# Designing an antibody against the ZAP-70 SH2 domain

How does one binder satisfy a cluster of arginines, a patch of hydrophobic side chains and a pair of acid-bearing loops, all at once? That is the problem posed by this site on the SH2 domain of human tyrosine-protein kinase ZAP-70. Our binder is an antibody Fv. Nothing here is measured: every structure and every change in binding is a model's prediction.

Target: WYHSSLTREEAERKLYSGAQTDGKFLLRPRKEQGTYALSLIYGKTVYHYLISQDKAGKYCIPEGTKFDTLWQLVEYLKLKADGLIYCLKEAC

Starting design: VH: QVQLVQSGAEVKKPGASVKVSCKASGYDFTNYQMNWVRQATGQGLEWMGWMYPHNGETGYAQKFQGRVTMTRNTSISTAYMELSSLRSEDTAVYYCARRGIGEDDPGDQRGGVWGQGTTVTVSS VL: QSVLTQPPSVSAAPGQKVTISCSGSSSNIGRYYVYWYQQLPGTAPKLLIYSDDKRPSGIPDRFSGSKSGTSATLGITGLQTGDEADYYCGTYDSSLSGALVFGGGTKLTVL

A model of the two together, with the target as the first chain:
């Protein structure tokens, strides 16, 4: 699910290709260091959420629980939407 | 411009209900969680619950369970909070506050975008 | 009782510095970003600090935020009479199903 060089537009194209099942998602880096984006499909629309890394190196969505790794954050968001429009399901 | 504009002040008698509206503009109303918070005179802020407009899902603070109903009308981008069986302790200013977690949401919206408040007075 | 503990009041003279503490637990401040709000009399709360230590556009740098473990601190330097207000810390709490929680508020008096 981690894509080291996708742009926002490329992520949308990748998510719209194939089955457009609710909860299909990917992660991508952003130009600003220490930030990532979570791109998620729901209702055949792609939504983009910010992920930040704090000074202690922990990852979170804004106003969300902090985790030591992106993997732990993703596994948590598969269980709880926590402000996302939908839970993460199938990795793209 | 992201804005939340609330309905006007209300005066109610004990035992009545009140329904406060919160009209959103400047963003896609269905895609953002809405919180309701109140503040009694001279008191602190008290969270009442959240509502997610796209599906109407809610989570209420235990104190208000059974008395509060949070709803929306997506066609007019408006959230509602209804509080029943009013008593004098419910006299407060009621605020709606939008949660902002999108990639493009400005950082200063991440602590919430707040409505102007609605004063509800419960008097016998 | 508020989930987050703040002193009920603080005071100082114009030009001085104050700090306002916000004490929580591992289920709130220890896990979530902290926000600080200023509430001038008769107005809605205004965001002063977001994401522990960041200032929104238009907030002067004499307002600062910090966090250590399960405690957060708002610092205000160069106090002005216009700073008289109530100040609240806010965050989320995992033990309350991700509820938004606030401190009881701190009244700042500038003498």
């Amino acid at each position: 699910w981690y894509h080291s060089s996708l742009t926002r537009e490329e992520a949308e194209r990748k998510l719209y290709s194939g089955a457009q099942t609710d909860g299909k998602f990917l992660l991508r880096p952003r130009k600003e260091q220490g930030t990532y984006a979570l791109s998620l499909i729901y209702g055949k629309t792609v939504y983009h959420y910010l992920i930040s890394q704090d000074k202690a190196g922990k990852y979170c969505i804004p106003e969300g629980t902090k985790f030591d790794t992106l993997w732990q954050l993703v596994e948590y968001l598969k269980l709880k939407a926590d402000g996302l429009i939908y839970c993460l399901k199938e990795a793209c | 411009q992201v804005q939340l504009v609330q309905s006007g002040a209300e005066v109610k008698k004990p035992g009545a209900s009140v329904k406060v509206s919160c009209k959103a503009s400047g963003y896609d109303f269905t895609n953002y969680q809405m919180n309701w918070v109140r503040q009694a005179t001279g008191q602190g802020l008290e969270w009442m619950g959240w509502m997610y407009p796209h599906n109407g899902e809610t989570g209420y603070a235990q104190k208000f369970q059974g008395r509060v109903t949070m709803t929306r009308n997506t066609s007019i981008s408006t959230a509602y909070m209804e509080l029943s069986s009013l008593r004098s302790e419910d006299t407060a200013v009621y605020y709606c506050a939008r949660r902002g977690i999108g990639e493009d949401d400005p950082g200063d919206q991440r602590g919430g975008v707040w409505g102007q408040g609605t004063t509800v007075t419960v008097s016998s | 009782q508020s989930v987050l503990t703040q002193p009920p009041s603080v005071s100082a003279a114009p030009g001085q510095k104050v700090t306002i503490s916000c004490s929580g637990s591992s289920s709130n401040i220890g896990r979530y970003y902290v926000y600080w709000y200023q509430q001038l009399p008769g107005t809605a709360p205004k965001l002063l600090i977001y994401s522990d230590d960041k200032r929104p556009s238009g907030i002067p740098d004499r307002f600062s935020g910090s966090k250590s473990g399960t405690s957060a601190t708002l610092g205000i330097t160069g106090l002005q009479t216009g700073d008289e207000a109530d100040y609240y810390c806010g965050t989320y709490d995992s033990s309350l199903s991700g509820a938004l929680v606030f401190g009881g508020g701190t009244k700042l008096t500038v003498l």

H: and L: mark the antibody's heavy and light chains, and unprefixed residues belong to the target. Numbering is sequential along each chain. Each trial modifies the current lead, initially the starting design.

## Trial 1

What happens with phenylalanine in place of H:Tyr52, asparagine in place of H:His54 and leucine in place of H:Gly102? The tyrosine lies against Gly83, Leu84 and Ile85, hydrogen-bonding to Gly83's backbone. The histidine touches Tyr42 and Ile85, while the glycine grazes Tyr49.

Result: Predicted binding is about the same, so the lead stays. H:Phe52 keeps the packing without the hydrogen bond, and H:Asn54 loses Tyr42. H:Leu102 meets Tyr49, perhaps offsetting packing lost by its neighbours.

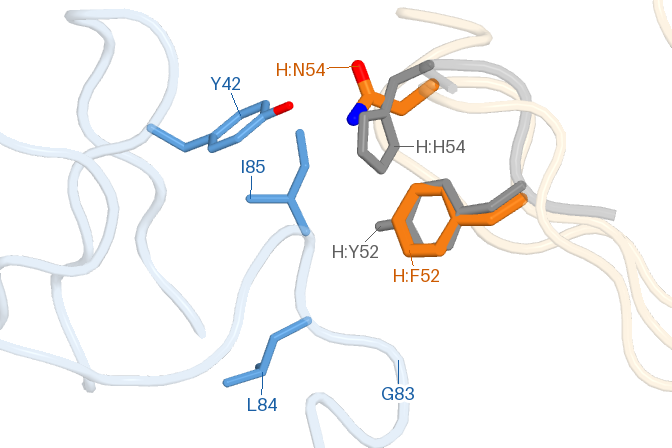
Phenylalanine and asparagine (orange) in place of H:Tyr52 and H:His54 (gray), with target residues Tyr42, Gly83, Leu84 and Ile85 (blue). In every panel, a dashed line is a polar contact in that particular model; a bond that most other predictions lack is treated as absent in the text.

## Trial 2

L:Tyr32 rests on Gly64 and hydrogen-bonds to Thr65. What about glutamine in its place, with lysine in place of H:Tyr52 and isoleucine in place of H:His54, both beside Ile85?

Result: The modelled interaction holds level, and the lead is unchanged. H:Ile54 and L:Gln32 reproduce the old contacts, suggesting that neither position requires a ring. H:Lys52 gives up packing but bonds to Leu84's backbone.

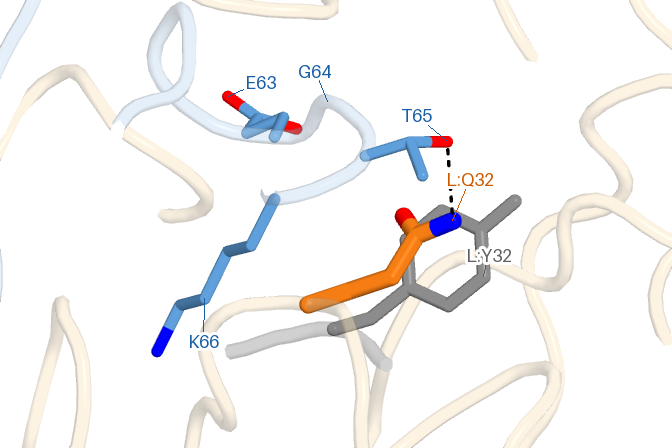
Glutamine in place of L:Tyr32, near Gly64 and Thr65.

## Trial 3

H:Ile101 nestles among Tyr49, Pro62, Gly83 and Leu84, and L:Tyr92 leans on Glu63. How do leucine in place of H:Ile101 and tryptophan in place of L:Tyr92 fare?

Result: This is a far poorer predicted binder. It has no reliable pose, so contacts cannot explain why such conservative replacements cost so much.

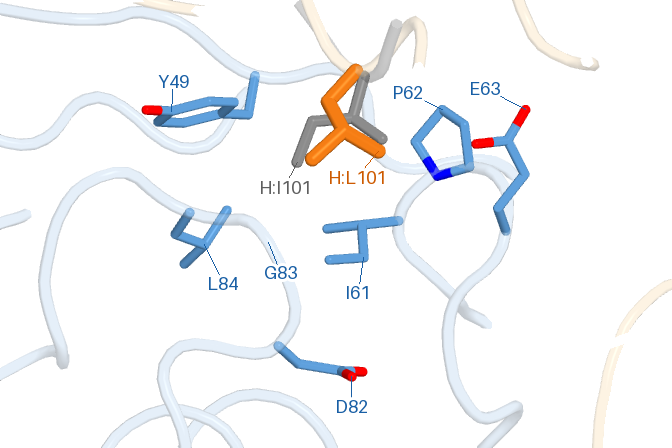
Leucine in place of H:Ile101, among Tyr49, Pro62, Gly83 and Leu84.

## Trial 4

What follows from threonine in place of H:Gln109, which has no steady target contact, and asparagine in place of L:Tyr32, the partner of Thr65?

Result: The pair is expected to hurt badly, and the binder's placement becomes uncertain. Asparagine may be too short to reach Thr65 as glutamine does, though the heavy-chain replacement could also be responsible.

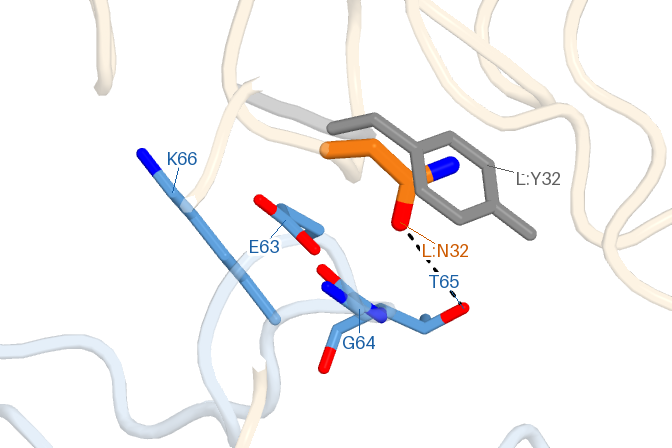
Asparagine in place of L:Tyr32, near Gly64 and Thr65.

## Trial 5

H:Asn31 touches Tyr47, and L:Arg31 shares a backbone hydrogen bond with Lys66. What if valine and aspartate take their respective places, with leucine in place of H:Tyr52 by Gly83 and serine in place of L:Tyr32 by Thr65?

Result: The design is predicted to bind more weakly, with no dependable pose. Losing both tyrosines' contacts is one possible cause.

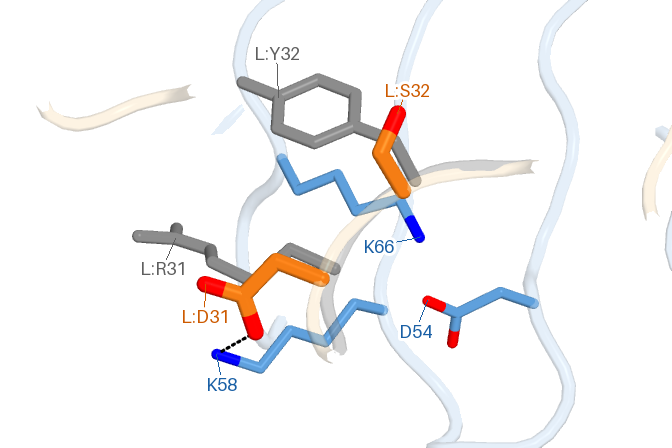
Aspartate and serine in place of L:Arg31 and L:Tyr32, with Asp54, Lys58 and Lys66, the old binder overlaid on the new pose.

## Trial 6

How about leucine in place of H:Tyr52 and phenylalanine in place of L:Tyr32? The originals hydrogen-bond to Gly83 and Thr65, respectively.

Result: The modelled interaction gets weaker and its geometry uncertain. Since trial 1 tolerates losing the hydroxyl of H:Tyr52, suspicion falls on the loss of its ring or of the light chain's bond to Thr65.

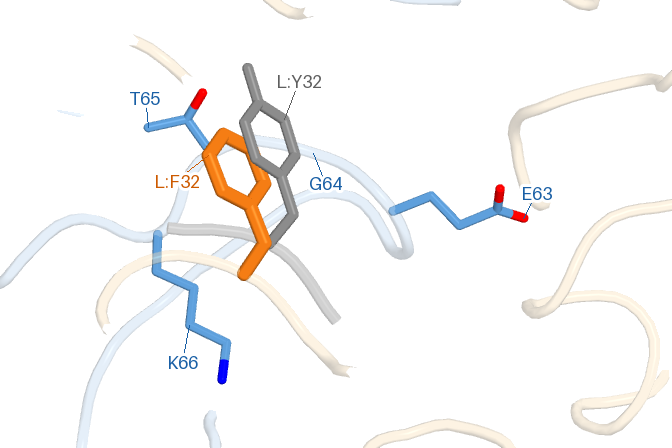
Phenylalanine in place of L:Tyr32, near Gly64 and Thr65.

## Trial 7

H:Arg110 lies across Leu50 and Pro62. What does tyrosine in its place do, alongside valine in place of H:Asn31, leucine in place of H:Ile101 and aspartate in place of L:Arg31? Those three contact Tyr47, Tyr49 and Lys66, respectively.

Result: The set is predicted to diminish binding sharply. With four replacements and no trustworthy pose, the cause stays open.

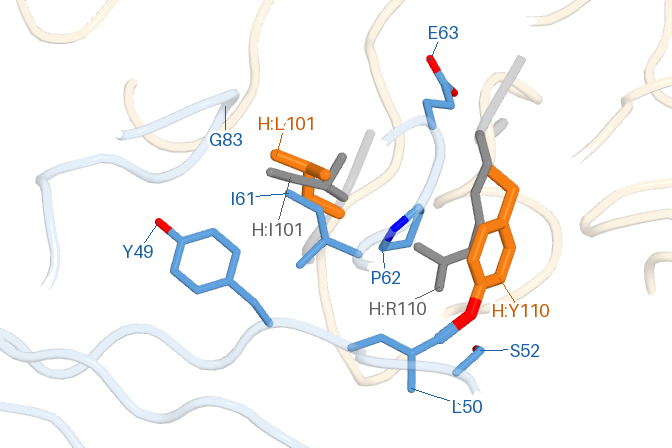
Leucine and tyrosine in place of H:Ile101 and H:Arg110, near Tyr49, Leu50 and Pro62.

## Trial 8

H:Glu103 forms salt bridges with Arg8, Arg28 and Arg30. What comes of valine in its place, plus tryptophan in place of H:Tyr52 by Gly83, threonine in place of L:Tyr32 by Thr65, and asparagine in place of H:Gly111, which brushes Glu63?

Result: Predicted binding is much weaker, and no clear pose emerges. Valine cannot balance the arginines' charge, a plausible cause that this trial does not isolate.

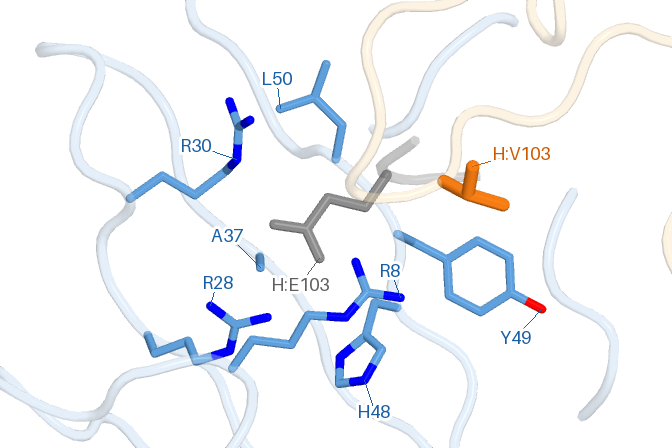
Valine in place of H:Glu103, with Arg8, Arg28 and Arg30.

## Trial 9

H:Asp104 pairs with Arg8. What is the effect of glutamate in its place, with asparagine in place of L:Arg31, the backbone partner of Lys66?

Result: These replacements are expected to hurt severely, leaving the pose unresolved. The acid's charge is preserved, so its length may matter, or else the lost arginine does.

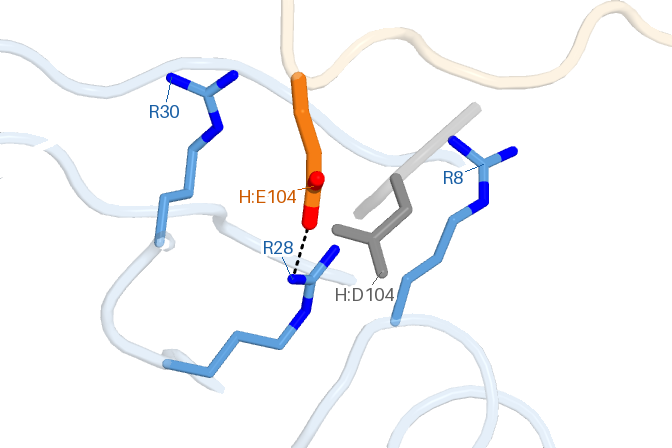
Glutamate in place of H:Asp104, with Arg8, Arg28 and Arg30, the old binder overlaid on the new pose.

## Trial 10

What about tyrosines in place of H:Ile101 and H:Arg110, which both touch Pro62, and lysine in place of L:Tyr92, against Glu63?

Result: The modelled interaction gets far weaker, without a settled pose. Two new rings might crowd the surface around Pro62.

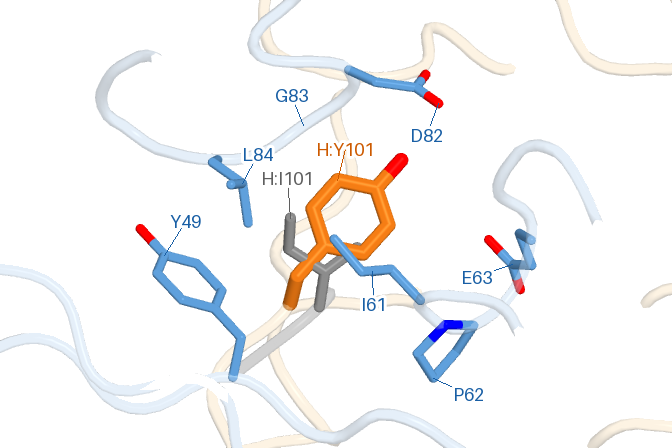
Tyrosine in place of H:Ile101, among Tyr49, Pro62 and Leu84.

## Trial 11

L:Tyr33 sits against Cys60 and Lys66. How does glutamate in its place fare, with glutamine in place of H:His54, leucine in place of H:Ile101 and lysine in place of L:Tyr32? Those three touch Tyr42, Tyr49 and Thr65, respectively.

Result: This is a better predicted binder and becomes the current lead. L:Lys32 keeps the Thr65 bond and adds a salt bridge to Asp82. L:Glu33 bonds to Glu63's backbone, H:Leu101 pairs backbone to backbone with Leu50, and H:Gln54 preserves the old packing. H:Asp104 also gains a bridge to Arg30.

The new polar links may explain the gain. The same leucine appears in trials 3 and 7, so it cannot determine the outcome alone.

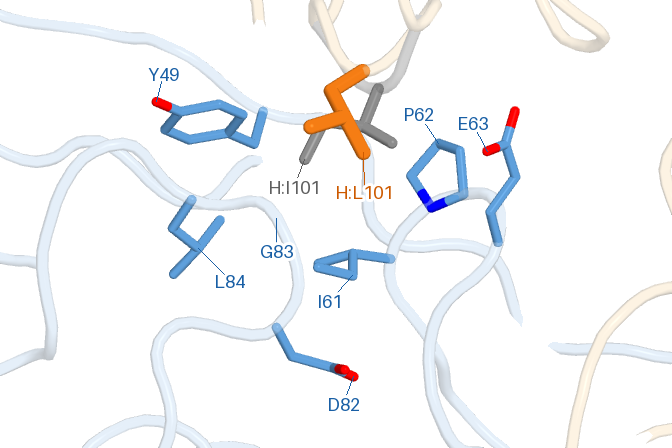
Leucine in place of H:Ile101, near Tyr49, Pro62 and Gly83.

## Trial 12

H:Tyr52 now touches Leu84 and bonds to Ile85's backbone. What happens with phenylalanine in its place and asparagine in place of L:Gly98, which has no steady contact?

Result: The pair is predicted to boost binding, and both carry forward. H:Phe52 rests on Ile85, and H:Asn31 picks up Tyr49 and Ile85. L:Asn98 hydrogen-bonds to Asp82, a possible source of the gain, although L:Lys32 loses its bridge there.

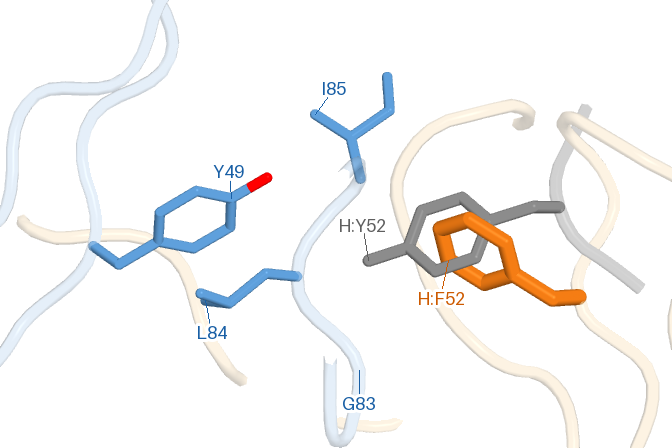
Phenylalanine in place of H:Tyr52, beside Leu84 and Ile85.

## Trial 13

H:Arg99 makes a salt bridge with Glu63 and bonds to the backbones of Pro62 and Asp82. What of tyrosine in its place, with histidine in place of L:Tyr92, which now hydrogen-bonds to Glu63?

Result: Expected binding hardly moves, and the current lead stays. Both new rings merely rest against Glu63. Fresh hydrogen bonds elsewhere, including H:Asn55 to Tyr42, may compensate.

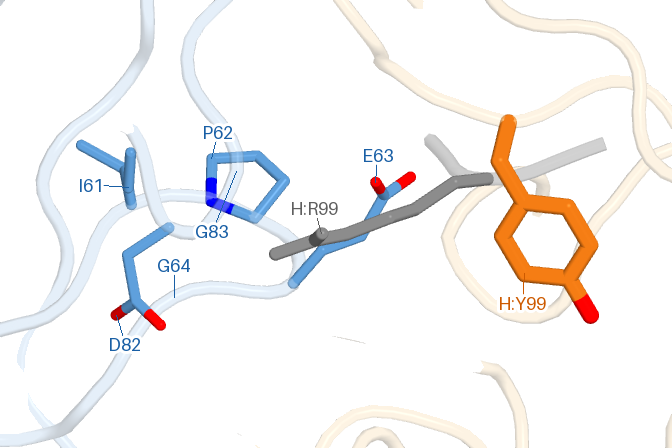
Tyrosine in place of H:Arg99, near Pro62, Glu63 and Asp82.

## Trial 14

What follows from phenylalanine in place of H:Asn31, tryptophan in place of L:Tyr92 and aspartate in place of L:Ser94? The asparagine touches Tyr47, Tyr49 and Ile85, the tyrosine bonds to Glu63, and the serine has no steady partner.

Result: The design is predicted to bind more tightly and takes the lead. H:Phe31 lies against Tyr47 and Tyr49, L:Trp92 maintains the Glu63 bond, and L:Asp94 skims Thr65. Packing between aromatic rings may contribute.

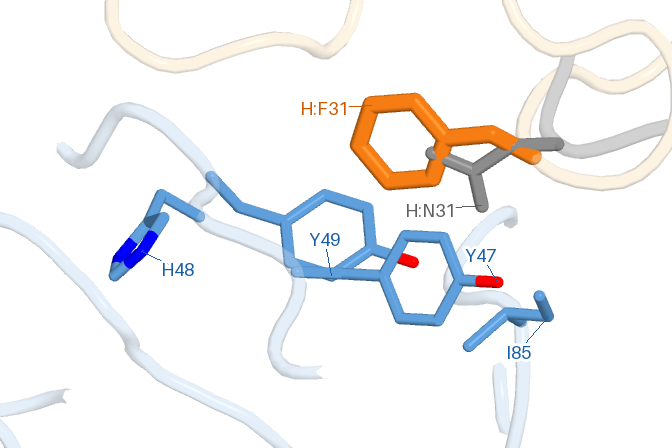
Phenylalanine in place of H:Asn31, beside Tyr47 and Tyr49.

## Trial 15

What about threonine in place of H:Asp28, which grazes Tyr47, and proline in place of L:Ser97, which has no lasting target contact?

Result: The modelled interaction gets stronger, and both are kept. Neither new residue steadily touches the target, so the effect may be indirect, perhaps through loop shape. H:Phe31 trades Tyr49 for Thr45, and H:Arg110 regains Pro62.

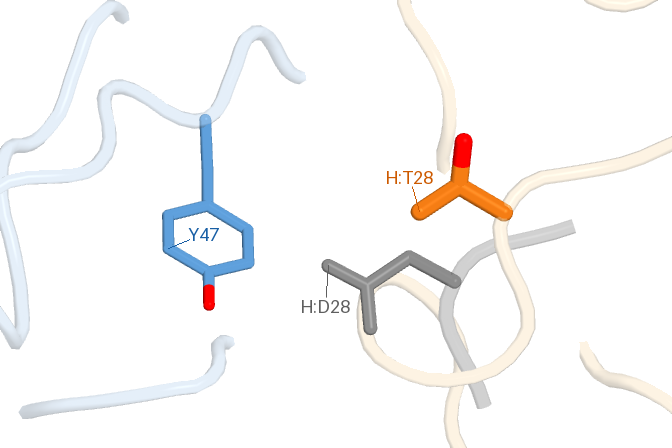
Threonine in place of H:Asp28, with Tyr47.

## Trial 16

H:Gly100 brushes Pro62 and Glu63, while L:Arg31 touches Thr65 and bonds to Lys66. How do valine in place of H:Gly100 and threonine in place of L:Arg31 fare?

Result: They are predicted to diminish binding greatly. L:Thr31 keeps the backbone bond but loses Thr65. H:Asp104 lets go of Arg30, and H:Arg110 of Leu50 and Pro62, suggesting that valine distorts their shared loop.

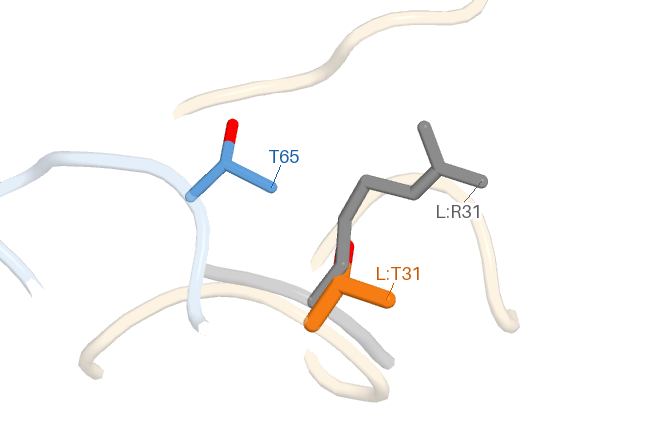
Threonine in place of L:Arg31, with Thr65.

## Trial 17

What happens with phenylalanine in place of L:Lys32 and tyrosine in place of L:Trp92? The originals hydrogen-bond to Thr65 and Glu63, respectively.

Result: This is a much poorer predicted binder, lacking a credible pose. Earlier leads carry L:Tyr92, so the likelier culprit is phenylalanine, whose side chain cannot hydrogen-bond to Thr65.

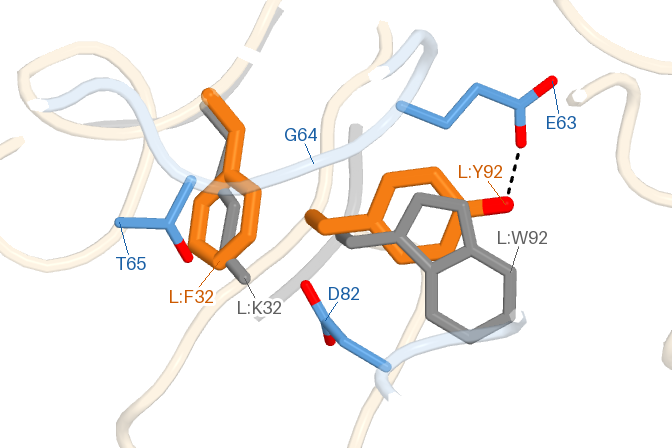
Phenylalanine and tyrosine in place of L:Lys32 and L:Trp92, near Glu63, Thr65 and Asp82.

## What this target wants

The best design comes from trial 15 and retains the replacements of trials 11, 12 and 14. It is a far better predicted binder than the start, with a confidently modelled interface.

Final design: VH: QVQLVQSGAEVKKPGASVKVSCKASGYTFTFYQMNWVRQATGQGLEWMGWMFPQNGETGYAQKFQGRVTMTRNTSISTAYMELSSLRSEDTAVYYCARRGLGEDDPGDQRGGVWGQGTTVTVSS VL: QSVLTQPPSVSAAPGQKVTISCSGSSSNIGRKEVYWYQQLPGTAPKLLIYSDDKRPSGIPDRFSGSKSGTSATLGITGLQTGDEADYYCGTWDDSLPNALVFGGGTKLTVL

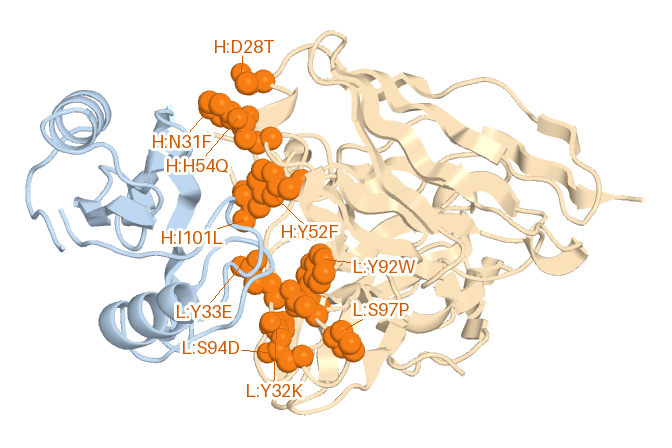
The final complex, with the target pale blue, the binder pale orange and side chains that differ from the start as orange spheres.

Every trial combines replacements, so preferences at single positions are inferences. The predictions favor acids facing the arginine cluster, supplied by H:Glu103 and H:Asp104. In the same loop, they favor aliphatic H:Leu101 against Tyr49 and long H:Arg110 across Leu50 and Pro62. Aromatic H:Phe31 and H:Phe52 suit the surfaces around Tyr47 and Ile85.

Along the target's loops, the predictions favor hydrogen-bonding side chains: L:Trp92 and L:Glu33 at Glu63, and a long donor such as L:Lys32 at Thr65. H:Arg99 also engages Glu63 but appears replaceable.

They argue against short or purely hydrophobic residues in place of L:Lys32, and against changing H:Gly100, H:Glu103, H:Asp104, H:Arg110 or L:Arg31. Every design with such a change is a poorer predicted binder.